# Mutating a minibinder against bacterial arginine--tRNA ligase

The target was a bacterial arginine--tRNA ligase, possibly a single domain of it: MKLADLLDEALERARRLVAEKNPDMSADELENLAKVVGIGAVKYADLSKNRTTDYVFDWDNMLAFEGNTAPYMQYAYTRVLSVFRKAGIDENAMIDAPVVIAEDREAQLAARLLQFEETLSVVAREGTPHVMCAYLYDLAGLFSGFYEHCPILSAESEETRNSRLKLALLTAKTLKLGLDTLGIETVERM

Starting binder: MKVTELLKGKTFKSLKDIKDYLLENGIELDSIEIYEEEEGEYYNTHYFSNGDKIRFPITEEQYKSF

Predicted starting complex, target first:
Amino acid sequence: MKLADLLDEALERARRLVAEKNPDMSADELENLAKVVGIGAVKYADLSKNRTTDYVFDWDNMLAFEGNTAPYMQYAYTRVLSVFRKAGIDENAMIDAPVVIAEDREAQLAARLLQFEETLSVVAREGTPHVMCAYLYDLAGLFSGFYEHCPILSAESEETRNSRLKLALLTAKTLKLGLDTLGIETVERM
Amino acid sequence: MKVTELLKGKTFKSLKDIKDYLLENGIELDSIEIYEEEEGEYYNTHYFSNGDKIRFPITEEQYKSF
């Protein structure tokens, strides 16, 4: 299969996927989203393997919103943005919030966020984009566990809520920066 | 002492303060470890800040569970 045929197939599959998930989105928005998702999935599938050539074309895995995929990372990013939209909260208000570590999942997420700078350094030194992919996958998984078990907007106190918003914001920024190093775009809604 | 045990129950001004606290307690976070495949063999590879690289062989089953 030629590269152009692969990209056309990814785009067609991404169009169906994003249209199903976003029935009220405009045609222009859907096309842009499909391109970002489809192209991102192909790039990530190639970059996440420490290999040079043949893709194992499992379209369902490549485009899944779970597992080691670009759509999973992109989706995690949009989930954070949705929290801020729902709350009507200015991101700048969270920059100075203290970090309250009450749960193991908060500690794990914070520690993983701290490793981004080292991960970026390794990728730059070794030329190994799959190291960034592995980092982002682990970060997204830790965020997913945090999101499900550490309520953000309904946290027990304002101090805990602001800390969790800060952790979520830092996660979103880190996911975006990591994907940017891979040449993969994010979107604000999907 | 685990990172989670060291941090739990505490409040920090920033992530930088967490990093400083971990360093004061002997934890540098000076590496990143990943599962990777190279020429049909599977590894848990530790990449260190100083450029060092240490690999531990793992099974294909362990690699796929990542």

All structures and binding effects here were computed rather than measured, and may be mistaken.

## Step 1: F66->Y

The binder's C-terminal F66 rested against target Y137. F66->Y left the predicted hold on the target about as it was, and the starting design stayed. The tyrosine only grazed target Y137 and D138, so its hydroxyl apparently found no useful partner.

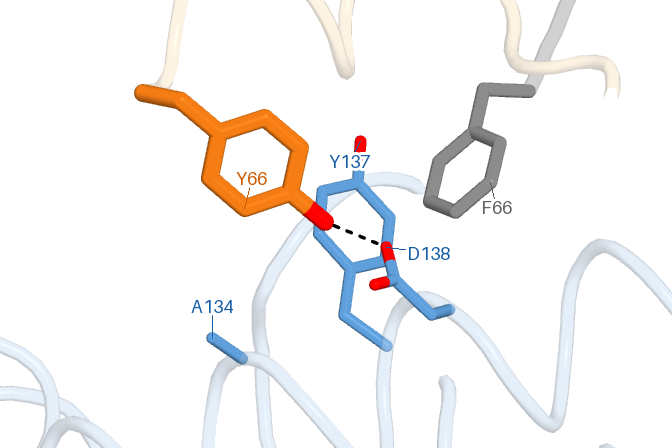
F66->Y near target A134, Y137 and D138, with the old binder overlaid on the new pose (old side chain gray, new orange, target residues blue). In every panel, a dashed line is a polar contact in that particular model; the text goes by what most predictions agree on, which may be fewer bonds.

## Step 2: K19->E

K19, in the binder's second helix, lay against target L114. With K19->E, the modelled association was on par with the starting design, and the mutation was not kept. Glutamate still met L114, suggesting that the contact relied on the side chain's carbon stem more than its charge.

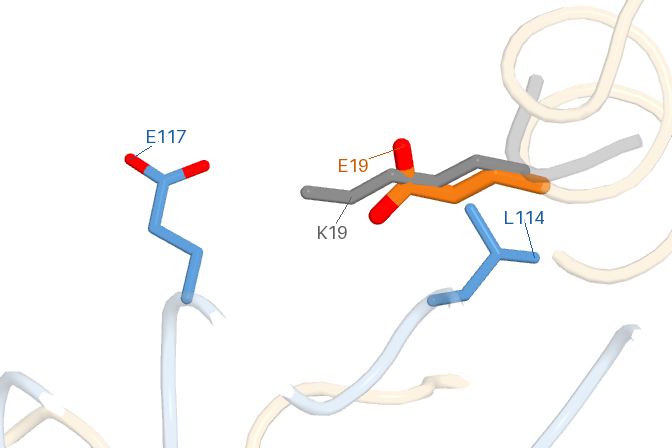
K19->E with target L114 and E117.

## Step 3: F48->M

F48, on the binder's second strand, made a backbone hydrogen bond to target R125. With F48->M in place, the binder matched the starting design in the prediction, so nothing was carried forward. Methionine kept the bond, which needed no particular side chain.

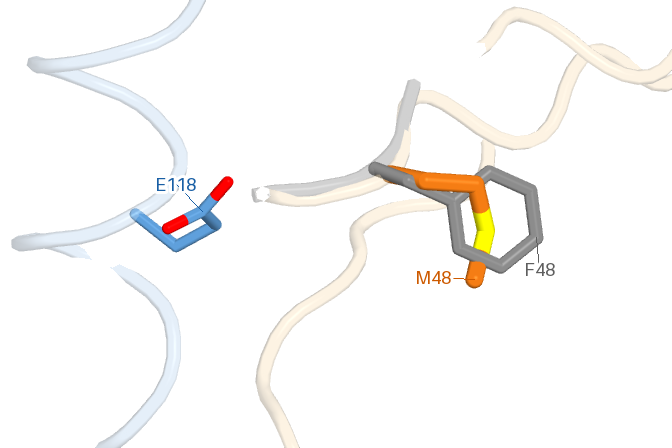
F48->M with target E118.

## Step 4: I18->M, L22->H and S49->N

In the binder's second helix, I18 contacted target V99 and L114, and L22 skimmed L114. Binder loop residue S49 hydrogen-bonded to target E118. The three mutations left the predicted hold far looser and were dropped. The pose shifted: M18 added target A110 and H22 leaned on L114, but N49 had no lasting contact. Losing the serine's bonds or disturbing the hydrophobic packing could each have been responsible.

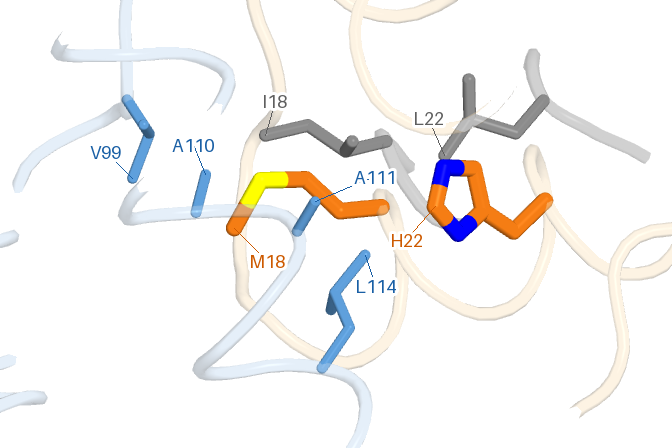
I18->M and L22->H with target V99, A110, A111 and L114.

## Step 5: F66->D

Binder F66, which lay against target Y137, was next replaced by a small acid. The computed association was on a level with the starting design, which was retained. D66 made a backbone hydrogen bond to Y137. Since both tyrosine and aspartate were tolerated, the terminal phenyl ring probably contributed little in this pose.

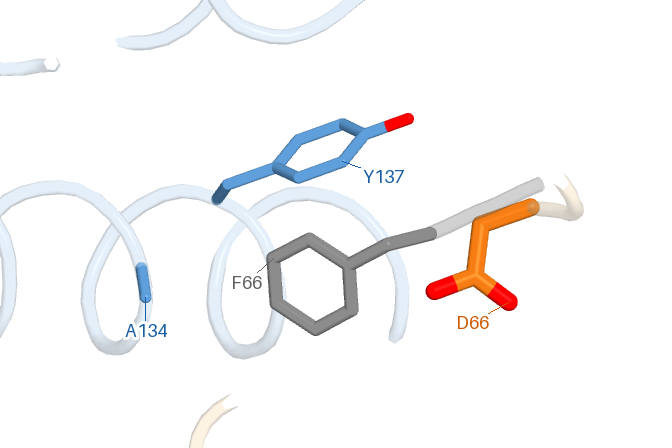
F66->D with target A134 and Y137.

## Step 6: D30->W

D30, in a binder loop, only brushed target E118. With D30->W, the binder was predicted to underperform the starting design, and the mutation was discarded. W30 gained a backbone hydrogen bond to E118, and binder I32 and E36 gained contacts too, so the contacts did not explain the decline.

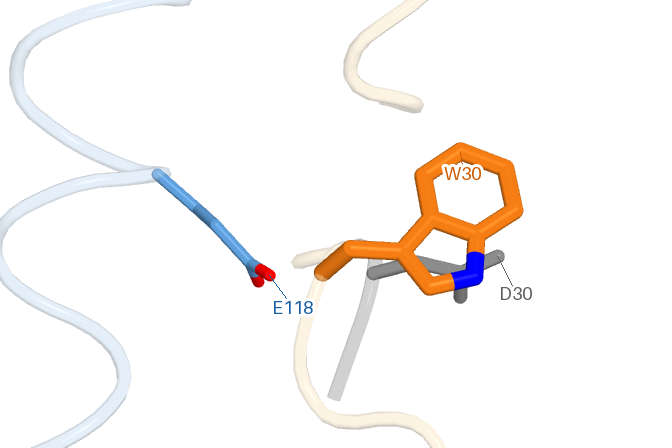
D30->W with target E118.

## Step 7: D30->L

The same binder aspartate, at the fringe of target E118, became leucine. D30->L left the modelled hold much looser and was rejected. L30 still hardly reached E118, while binder E37 and Y47 lost target N50 and V122, respectively. As both hydrophobic replacements fared poorly, aspartate may have helped to shape this loop or keep it solvated.

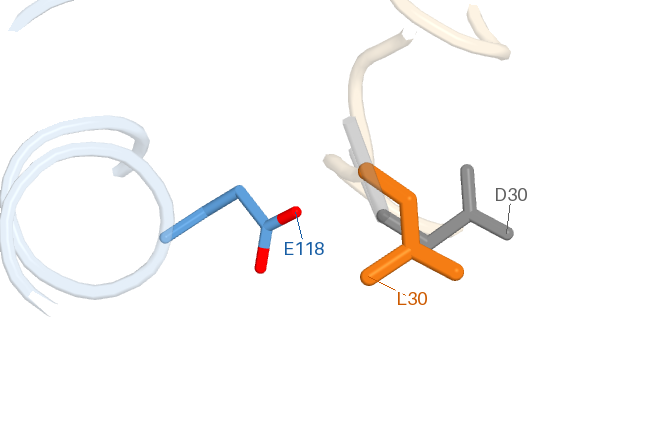
D30->L with target E118.

## Step 8: I18->F

Binder I18 sat against the hydrophobic target residues V99 and L114. For the binder carrying I18->F, the predicted association was strongly disfavored relative to the starting design, and isoleucine stayed. No reliable placement on the target emerged. The rigid ring may have been too large for the space, though there was no dependable structure to confirm it.

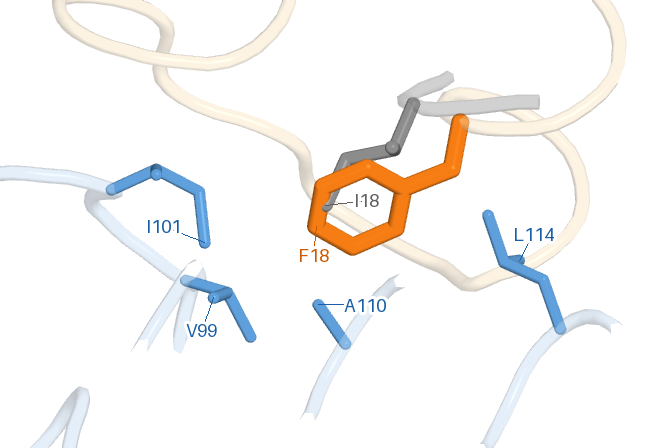
I18->F with target V99, I101, A110 and L114.

## Step 9: E33->P

E33, in the loop before the binder's first strand, had no persistent contact with the target. With E33->P, the binder outperformed the starting design in the prediction and became the best design so far. P33 lay against target R112 and the pose shifted. Binder T4 moved from target A107 and Q108 to E103 and D104, and binder T11 reached target P98. Proline restricts the backbone, which may have favored this arrangement.

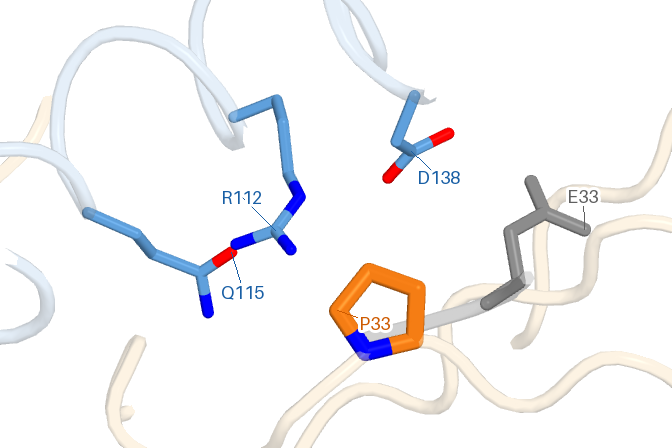
E33->P with target R112, Q115 and D138, the old binder overlaid on the new pose.

## Step 10: N44->I

In the P33 design, N44 on the binder's second strand hydrogen-bonded to target D138. N44->I left the predicted hold far looser than in the best design so far and was not kept. I44 met target Y137 instead, and the pose shifted, with binder T4 returning to target A107. In this background, the hydrogen bond may have helped to hold the new pose.

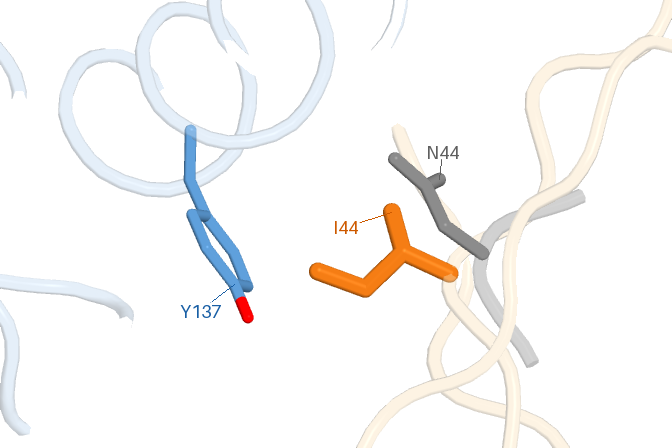
N44->I with target Y137, the old binder overlaid on the new pose.

## Step 11: F12->R, L29->A and Q62->F

Binder F12 shared a backbone-to-backbone hydrogen bond with target V99, L29 contacted target L114, and Q62 lay against target Y137. With all three mutated, the computed association was heavily disfavored, and the P33 design remained. The binder had no trustworthy pose. Replacing two large hydrophobic side chains could have weakened the fold or the interface, but no single mutation could be blamed.

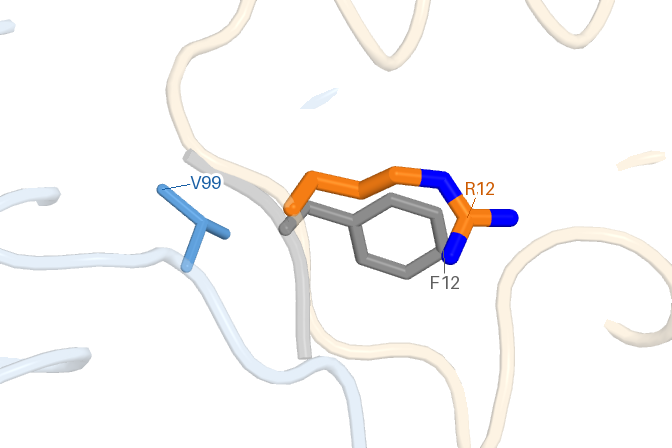
F12->R with target V99.

## Step 12: T4->M, H46->F and S65->E

T4, in the binder's first helix, touched target E103 and hydrogen-bonded to D104. Binder H46, on the second strand, grazed target Q108, A111 and Q115, and binder S65, in the third helix, grazed target Y137. With these mutations, the binder was predicted to outperform the best design so far, and all three were carried forward.

M4 lay across target I101, E103 and A107, F46 settled against target A111, R112 and Q115, and E65 hydrogen-bonded to target N68. Fuller nonpolar packing and the new polar contact were plausible contributors, though their shares could not be separated.

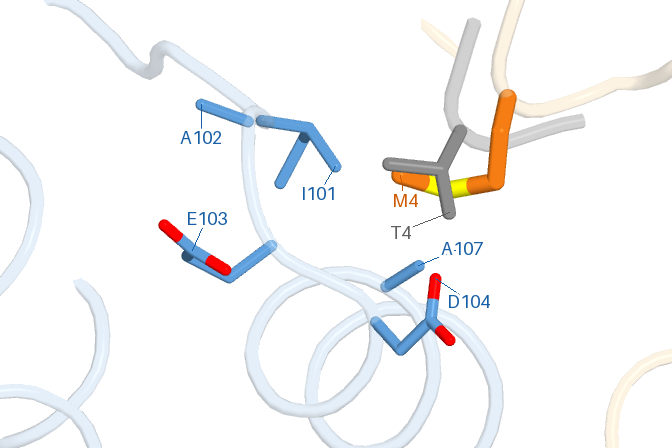
T4->M with target I101, A102, E103, D104 and A107.

## Step 13: M4->Q, I32->V and R55->H

Binder M4 covered target I101, E103 and A107, loop residue I32 skimmed target Q115, and R55 on the third strand made a backbone hydrogen bond to target Q108. The mutations left the modelled hold much looser, so the step 12 design stood. Q4 contacted Q108 instead, V32 just reached target V122, and H55 had no stable contact. Binder P33 also lost target R112. A polar amide may have suited the I101 patch poorly, but this was not tested alone.

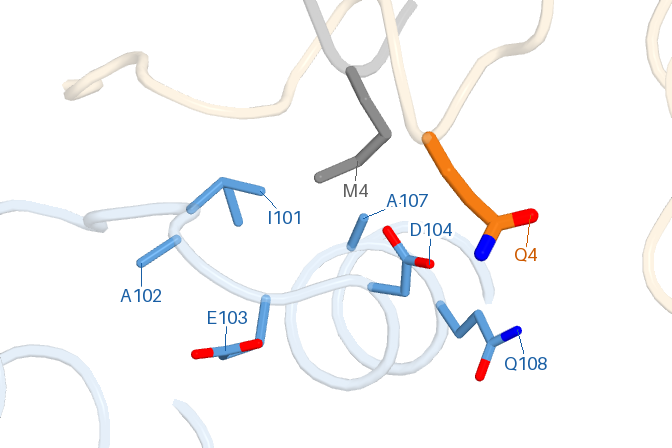
M4->Q with target I101, A102, E103, D104, A107 and Q108.

## Step 14: N44->I

Binder N44 still hydrogen-bonded to target D138, now in a design carrying M4, F46 and E65. With N44->I, the predicted association was favored over the best design so far, and the mutation was kept. I44 lay against D138, while binder F46 gained target Q108 and L142, and binder F56 gained target G141.

The same mutation had done badly in step 10. The step 12 changes may have steadied the pose enough to make the hydrogen bond dispensable, letting isoleucine support closer packing of the sheet.

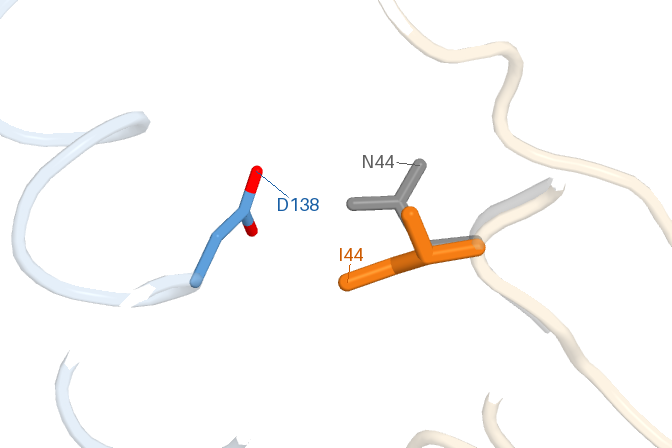
N44->I with target D138.

## Step 15: R55->L

Binder R55 bonded to target Q108 through its backbone. With R55->L, the binder matched the best design so far in the computation, and arginine was retained. L55 preserved the hydrogen bond, so the long charged side chain appeared unnecessary for it.

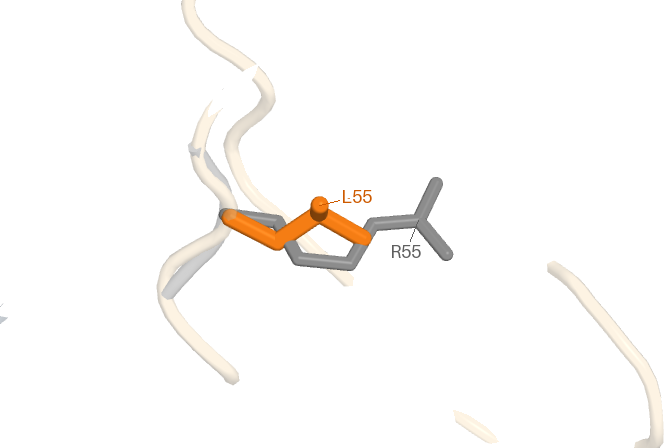
R55->L, with no target residue near enough to draw.

## Step 16: K19->M, D30->L and I54->V

Binder K19 touched target L114, D30 made a backbone hydrogen bond to target Q115, and I54 on the third strand rested on target A107 and Q108. These mutations left the predicted hold far looser and were discarded. No credible pose was found. D30->L was a suspect, having done badly alone in an earlier background, but the other two may have contributed.

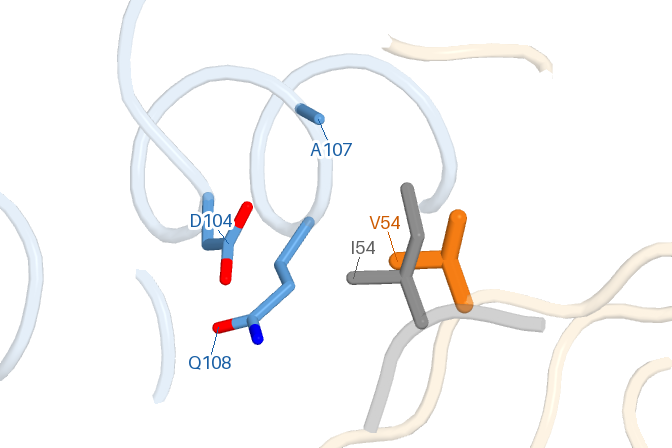
I54->V with target D104, A107 and Q108.

## Step 17: K16->N

K16, in the binder's second helix, made only glancing contact with target L114. For the binder carrying K16->N, the modelled association was on par with the best design so far, and lysine stayed. N16 was equally peripheral, which probably explained the tolerance, even though binder K19 lost L114 and binder F46 lost target L142.

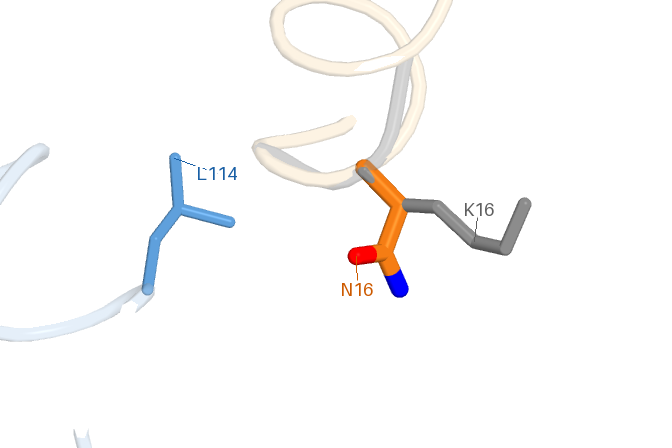
K16->N with target L114.

## Step 18: I44->N, F56->E and Q62->E

Binder I44 contacted target D138, and F56 on the third strand spanned target R105, Q108, G141, L142 and G145. Binder Q62 touched target Y137 and hydrogen-bonded to D138. With all three mutated, the binder was predicted to fall far short of the best design so far, and the changes were dropped.

N44 regained its bond to D138, but E56 only skimmed target D138, G141 and L142, and E62 lost its hydrogen bond. Undoing step 14, removing the ring and placing two acids near D138 could all have contributed.

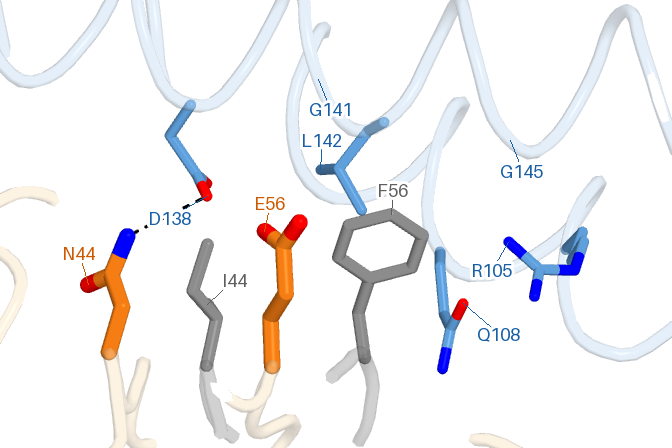
F56->E and I44->N with target R105, Q108, D138, G141, L142 and G145.

## The resulting design

The best design overall came from step 14 and carried T4->M, E33->P, N44->I, H46->F and S65->E. Its predicted binding was far better than that of the start, with a confidently modelled interface.

Final binder: MKVMELLKGKTFKSLKDIKDYLLENGIELDSIPIYEEEEGEYYITFYFSNGDKIRFPITEEQYKEF

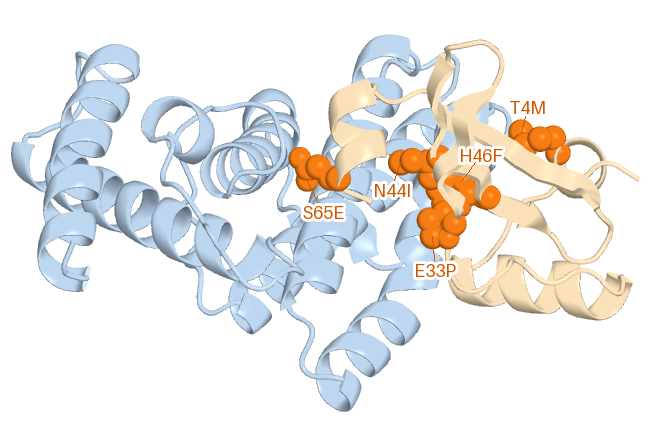
The final complex, with the target pale blue, the binder pale orange and side chains that differ from the start as orange spheres.

## What the predictions favor for this target

The predictions favored nonpolar coverage of two neighboring surfaces. On the first, binder M4, L7, L15, I18 and L29 covered target V99, I101, A107, A110, L113, L114 and L170, beside a backbone pairing of binder F12 with target V99. On the second, binder P33, I44, F46, I54 and F56 met the target helices around Q108, R112, D138 and L142. Aromatic rings sat well at 46 and 56, the latter over target G141 and G145, where the lack of side chains leaves room.

Polar partners completed the modelled interface: binder Y35 and Q62 for target D138, T11 for target E159, and E65 for target N68. Proline at binder position 33 helped on its own, whereas isoleucine at 44 helped only once M4, F46 and E65 were present. Binder positions 16, 19, 48, 55 and 66 tolerated the single mutations tried, though 19, 48 and 66 were varied alone only before the pose changed.

The predictions argued against phenylalanine at binder position 18 and hydrophobic replacements for D30. Less certainly, because these changes came in groups, they also disfavored polar or charged replacements for binder M4, F12 and F56, and extra acids near target D138.